# Nanobody mutations against a RelE/StbE family toxin

A tyrosine projects from a strand near the N terminus of the target, a bacterial addiction module toxin of the RelE/StbE family. This strand, with neighbouring helices and loops, forms the site considered here, and the binder is a 124-residue nanobody. Structures and outcomes alike are computed rather than measured, with each mutation's effect inferred from the predicted interface.

Target sequence: MPAKYLSTDKSVQKQLKKLPLHINEKVIKVLSVIQENPLSGVRLHGDLKNYYKFRVGDYRIIYKFDKTLSIVEILKVEHRQGVYR

Starting nanobody: QVQLQESGGGLVQAGGSLRLSCTVSGRISSDYIDGWFRQAAGKGREFVAAMDSSGGSTYHTDSVKGRFTISKDSAKNTMYLQMNSLKPEDTAVYYCAHMGEFRYPDLNLLSINWGQGTQVTVSS

Co-folded model of the target and the binder:
Amino acid sequence: MPAKYLSTDKSVQKQLKKLPLHINEKVIKVLSVIQENPLSGVRLHGDLKNYYKFRVGDYRIIYKFDKTLSIVEILKVEHRQGVYR
Amino acid sequence: QVQLQESGGGLVQAGGSLRLSCTVSGRISSDYIDGWFRQAAGKGREFVAAMDSSGGSTYHTDSVKGRFTISKDSAKNTMYLQMNSLKPEDTAVYYCAHMGEFRYPDLNLLSINWGQGTQVTVSS
Repeated sequence: MPAKYLSTDKSVQKQLKKLPLHINEKVIKVLSVIQENPLSGVRLHGDLKNYYKFRVGDYRIIYKFDKTLSIVEILKVEHRQGVYR
Repeated sequence: QVQLQESGGGLVQAGGSLRLSCTVSGRISSDYIDGWFRQAAGKGREFVAAMDSSGGSTYHTDSVKGRFTISKDSAKNTMYLQMNSLKPEDTAVYYCAHMGEFRYPDLNLLSINWGQGTQVTVSS
């Protein structure tokens, strides 16, 4: 079931602006996929219930989903190994 | 820039009531969600209640349904959370949030802006 809302804070917005253009384009497409199916990501283990990751090449998107508000909250877009900025 | 200021927190006995206020100023789009989140000591921030810009849709997490009511005064750019029948489990820092439209190429996002938070403590 699609999420009604997809959200970022200023930190994530800065991360998006720093991405190389071709990565940014792929990430934007993946954000749409996540909004259409919030449960399609891989659940994070441990105490982080409702937290998910979604791989985009050498990057990953960390997000959480709240069913009551029907909102995907994008928490981080990061390089998987921290090699470049 | 969007700025938020919370007020109305404090210490109250179980069964009591408090009314939180959040004044939102700055850039405001026509499509947004305003709401309240809370964070108890040692826990993650959780959703409490929200209202869309039209006022037609309201949302409340299950643990506060029937006890908390979200409302707004558009003339004052102020959102309220009326908290009744308070329980010790409601003790937390309460944050207001403005989730305004943020245009990004080929994607329609909400940008979250957080207030500084106001402490609510419910004694037994």

Numbering runs sequentially along each chain and follows no antibody scheme. At the start, the nanobody's CDR3 pairs with the target strand from Tyr5 to Thr8 and reaches across to the helices, while CDR2 and the framework lie near target Leu69. Each design is made from the best so far, the incumbent, and compared with it.

## L110D

Binder Leu110, in CDR3, rests against target Tyr5 and Ser7, and its backbone hydrogen-bonds to those of Leu6 and Thr8. With aspartate here, predicted affinity decreases sharply. No reliable complex emerges, probably because a short, charged side chain covers the strand poorly and is costly to remove from water. The starting design remains the incumbent.

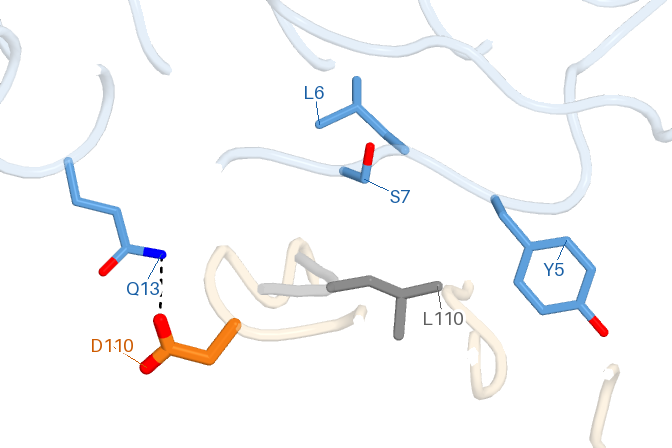
L110D beside target Tyr5, Leu6, Ser7 and Gln13, with the old side chain gray, the new one orange and target residues blue. These views use one predicted model apiece and draw its polar contacts as dashes; some don't hold up in repeat predictions, and the text doesn't count them.

## Y104Q/L110V

Glutamine replaces CDR3 Tyr104, which touches target Leu16 and Ile28 and hydrogen-bonds to Asn24, while valine replaces binder Leu110 against the strand. The pair is predicted to bind far more weakly, and its placement is uncertain. Both mutations remove nonpolar surface, but this design cannot apportion the loss between them.

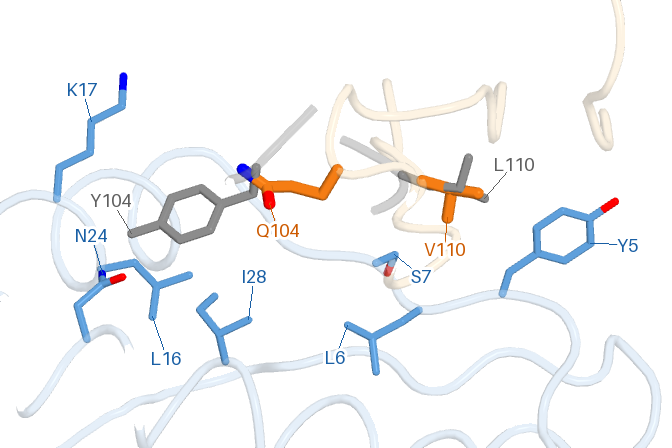
Y104Q/L110V with target Leu16, Asn24, Ile28 and the strand from Tyr5 to Ser7.

## Y104W

Binder Tyr104, lying against the target helices, now becomes tryptophan. Computed binding is essentially unchanged, so the incumbent keeps tyrosine. Trp104 still touches target Leu16 and Ile28 and adds Lys17, but lacks the hydrogen bond to Asn24. The broader ring may repay in packing what it loses in polar contact.

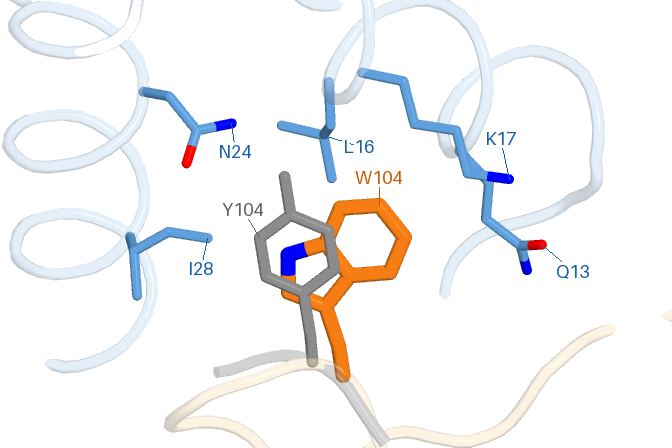
Y104W among target Gln13, Leu16, Lys17, Asn24 and Ile28.

## L110N

Asparagine, neutral and close to leucine in size, takes the place of binder Leu110 over target Tyr5 and Ser7. The mutation is expected to reduce affinity greatly, and it yields no dependable binding geometry. Charge alone therefore seems not to explain the aspartate result, since both small polar residues lack leucine's hydrocarbon surface.

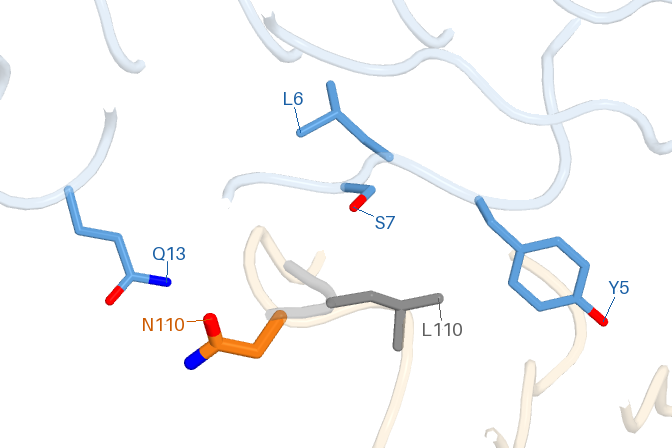
L110N with target Tyr5, Leu6, Ser7 and Gln13.

## A50L

Ala50 in CDR2, which only grazes target Leu69, is enlarged to leucine. Computed binding goes down steeply, and the nanobody can no longer be placed with confidence. A light contact need not imply an empty pocket: leucine may crowd the target or the nanobody's own side chains.

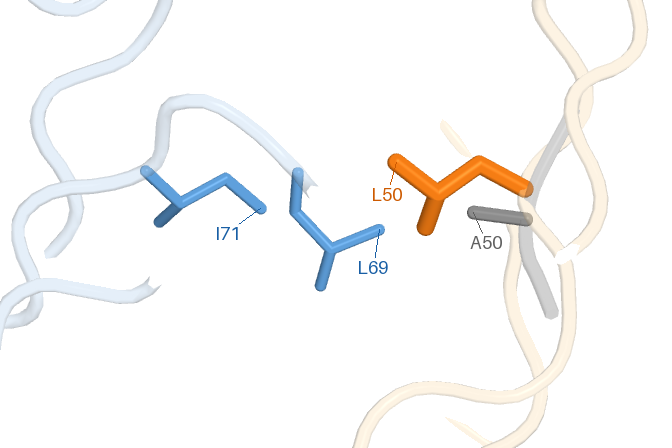
A50L near target Leu69 and Ile71.

## L109Y

CDR3 Leu109 sits against target Leu6. When it becomes tyrosine, predicted affinity decreases by a wide margin. The new contacts cannot be established, but a long, rigid ring with a polar tip may fit badly where two aliphatic side chains meet.

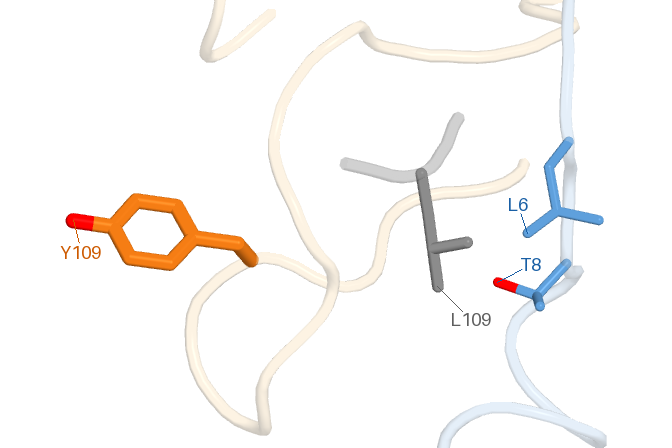
L109Y laid onto the incumbent's pose, with target Leu6 and Thr8.

## Y59L

Tyr59 in CDR2 hydrogen-bonds to target Lys4 and leans on Leu69. A design with leucine here is predicted to bind more weakly, though the drop is smaller than the earlier ones. Its bound arrangement is uncertain. Leucine has no hydroxyl and a shorter reach, and either difference could matter.

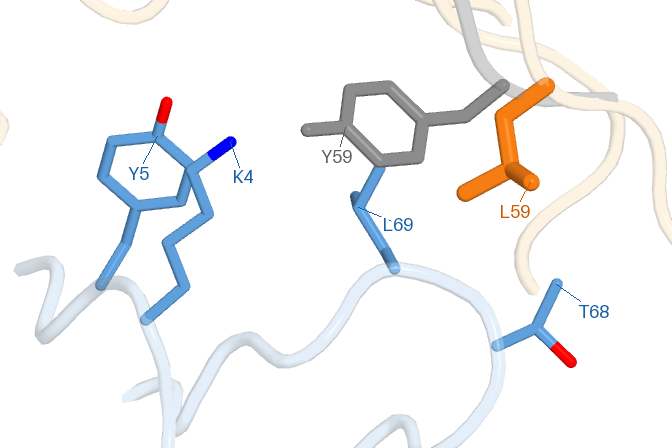
Y59L with target Lys4, Tyr5, Thr68 and Leu69.

## F102N/I112H

Both mutations put more polar residues into CDR3. Binder Phe102 touches target Gln13, while binder Ile112 touches target Ser7 and Glu73 and pairs its backbone with Thr8. Together they are expected to reduce affinity severely, leaving no well-defined complex. Loss of the phenyl ring, a poor fit of histidine beside the strand, or both could be responsible.

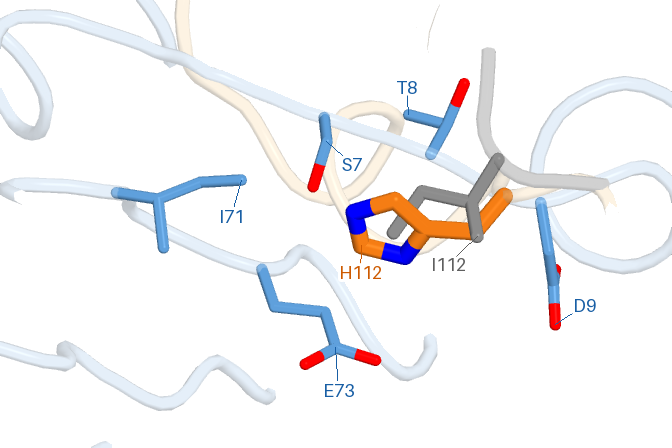
I112H overlaid on the incumbent's pose, with target Ser7, Thr8, Asp9, Ile71 and Glu73.

## L107E/S111G

Glutamate replaces CDR3 Leu107, which nestles among target Leu6, Ile28 and Leu31. Glycine replaces binder Ser111, a hydrogen-bond partner of target Gln13. Computed binding goes far down, with no trustworthy pose. A carboxylate would suit that hydrophobic patch poorly, and glycine could loosen the paired strand, but their effects are not separated here.

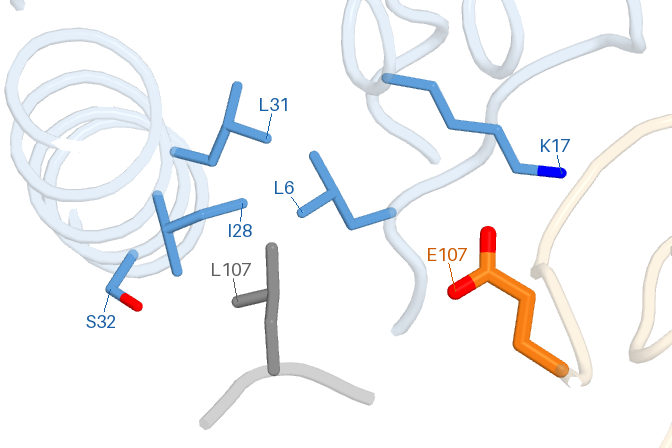
L107E laid onto the incumbent's pose, among target Leu6, Lys17, Ile28, Leu31 and Ser32.

## S111P

Binder Ser111 alone now becomes proline. Besides bonding to target Gln13, the serine lies between the residues whose backbones pair with the target strand. Predicted affinity decreases markedly, and the interface is unresolved. Proline removes the hydroxyl and amide hydrogen and restricts backbone angles, so it plausibly distorts the pairing.

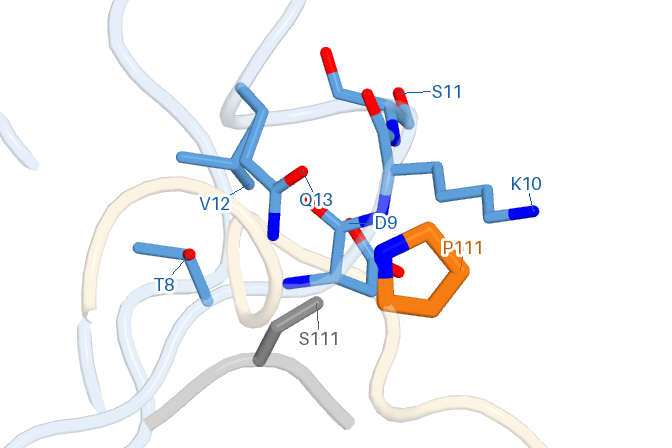
S111P superimposed on the incumbent's pose, with target Thr8 through Gln13.

## I33S

Ile33 in CDR1 lies against target Tyr5. With serine in its place, the nanobody is predicted to bind much more weakly. No firm placement results, and the likely cause is that a small polar residue leaves the target's ring poorly covered.

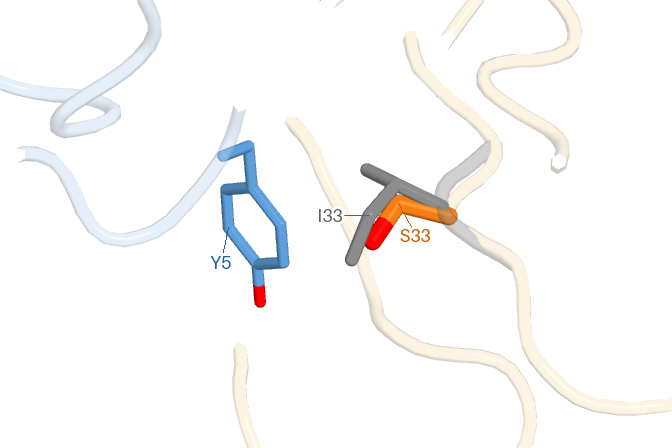
I33S laid onto the incumbent's pose beside target Tyr5.

## I112L

Binder Ile112, next to target Ser7 and Glu73, is exchanged for its isomer leucine. Computed binding goes down heavily, and no contacts can be assigned reliably. Hydrophobicity is nearly unchanged, which points to shape. Isoleucine's beta branch may favor the extended backbone that pairs with target Thr8.

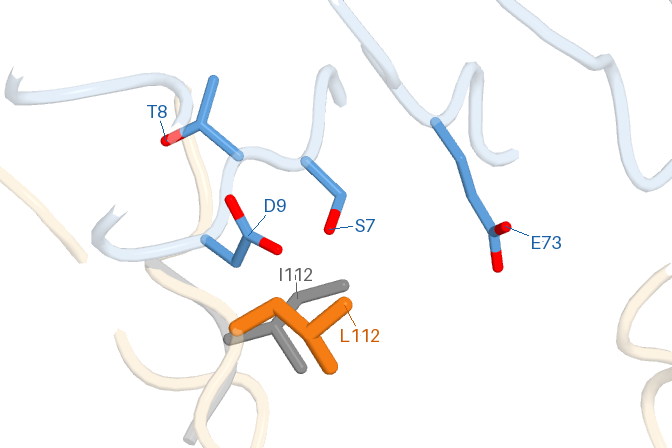
I112L with target Ser7, Thr8, Asp9 and Glu73.

## L110V

Valine replaces binder Leu110 over target Tyr5 and Ser7, this time alone. A large decrease in predicted affinity follows, again without a settled complex. Nonpolar character is apparently insufficient if the side chain is too short. This mutation could account for the Y104Q/L110V result by itself, so the effect of Y104Q remains unknown.

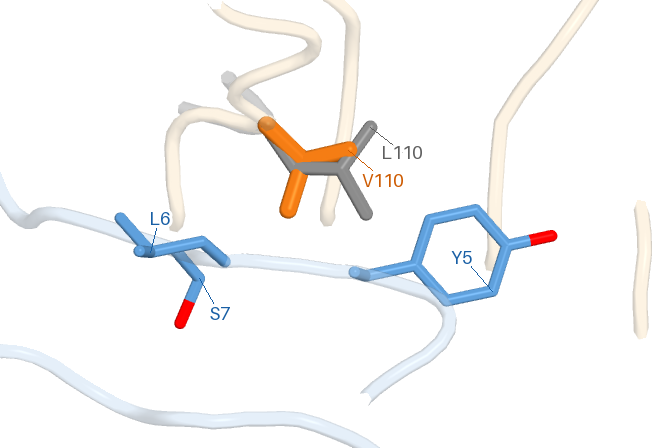
L110V against target Tyr5, Leu6 and Ser7.

## L110Y

The incumbent is still the starting design, and its Leu110, on target Tyr5 and Ser7, now becomes tyrosine. The result is predicted to bind far more tightly and becomes the incumbent. Tyr110 touches the same residues and preserves the backbone bonds to target Leu6 and Thr8. With no new partner to explain the gain, a reasonable inference is that the ring covers this surface more fully than leucine, whereas valine, asparagine and aspartate offer too little nonpolar area.

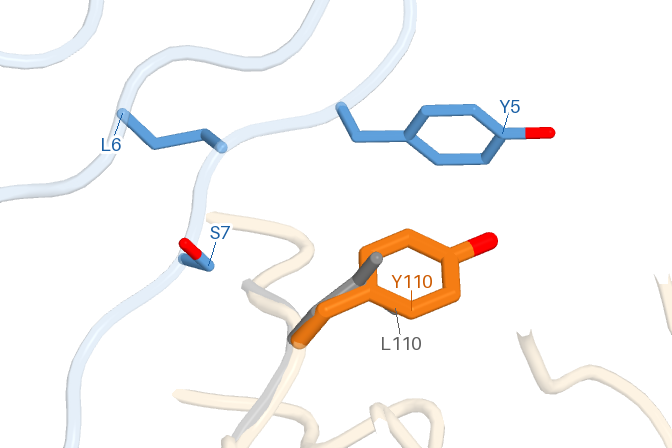
L110Y against target Tyr5, Leu6 and Ser7.

## P105G

In the design carrying L110Y, glycine replaces CDR3 Pro105, which just brushes target Ile28. Predicted affinity increases, and the mutation is carried forward. Gly105 is equally marginal to the interface, but binder Tyr104 now packs against target Asn24, and binder Leu107 loses contact with target Leu6. A freer backbone may let the loop settle more comfortably against the helices.

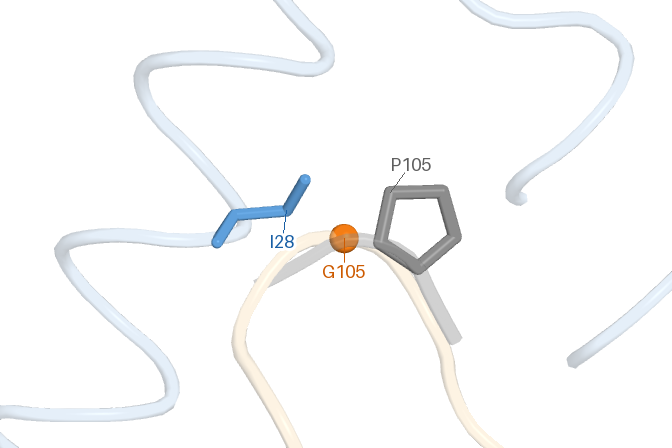
P105G near target Ile28.

## E101K/S111D

Two CDR3 positions change charge in the L110Y/P105G incumbent. Glu101 has no persistent target contact, and Ser111 hydrogen-bonds to target Gln13. Computed binding goes up, and both mutations are kept. Asp111 retains the bond to Gln13 and adds a salt bridge to target Lys10. Elsewhere, packing is lost between binder Tyr104 and target Asn24, and between binder Ile112 and target Ser7. The salt bridge is an attractive explanation, as binder Lys101 also makes no lasting contact. Lysine could still influence the loop's shape or electrostatics, however, so the gain belongs to the pair.

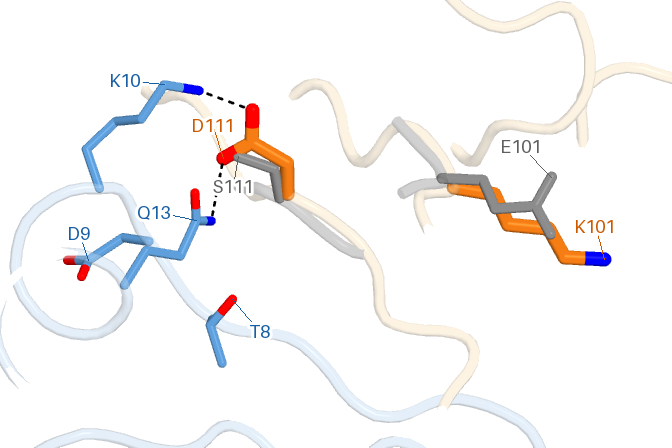
E101K/S111D with target Thr8, Asp9, Lys10 and Gln13.

## E101K/P105G/L110Y/S111D and the target's preferences

The best design overall carries these four CDR3 mutations. It is predicted to bind far more tightly than the start, through a confidently modelled interface.

Final nanobody: QVQLQESGGGLVQAGGSLRLSCTVSGRISSDYIDGWFRQAAGKGREFVAAMDSSGGSTYHTDSVKGRFTISKDSAKNTMYLQMNSLKPEDTAVYYCAHMGKFRYGDLNLYDINWGQGTQVTVSS

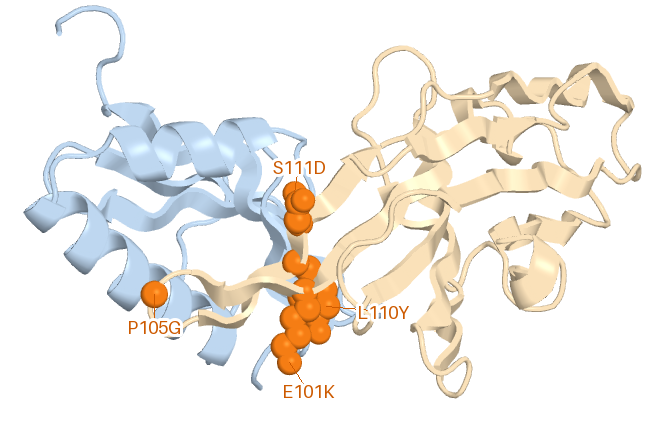
The whole final complex, with the target pale blue, the binder pale orange and the side chains of E101K/P105G/L110Y/S111D as orange spheres.

The predictions favor a binder that pairs its backbone at positions 110 and 112 with target Leu6 and Thr8. Position 110 does best with a large side chain over target Tyr5 and Ser7, tyrosine ahead of leucine, while 112 prefers isoleucine. Between them, aspartate at 111 reaches target Lys10 and Gln13, and is favored in combination with lysine at 101.

Toward the target helices, the favored binder has an aromatic residue at 104, glycine at 105 and leucine at 107, and retains Phe102, although positions 102 and 107 are never changed alone. Binder Ile33 and Leu109 supply aliphatic packing on the target strand, while binder Ala50, Tyr59 and the unvaried Phe47 gather around target Leu69.

The predictions disfavor short side chains at 110, whether polar or nonpolar, as well as proline at 111, serine at 33, leucine at 59 and added bulk at 50 or 109. Even leucine for isoleucine at 112 is costly, which suggests that this target selects for side-chain shape as well as hydrophobicity.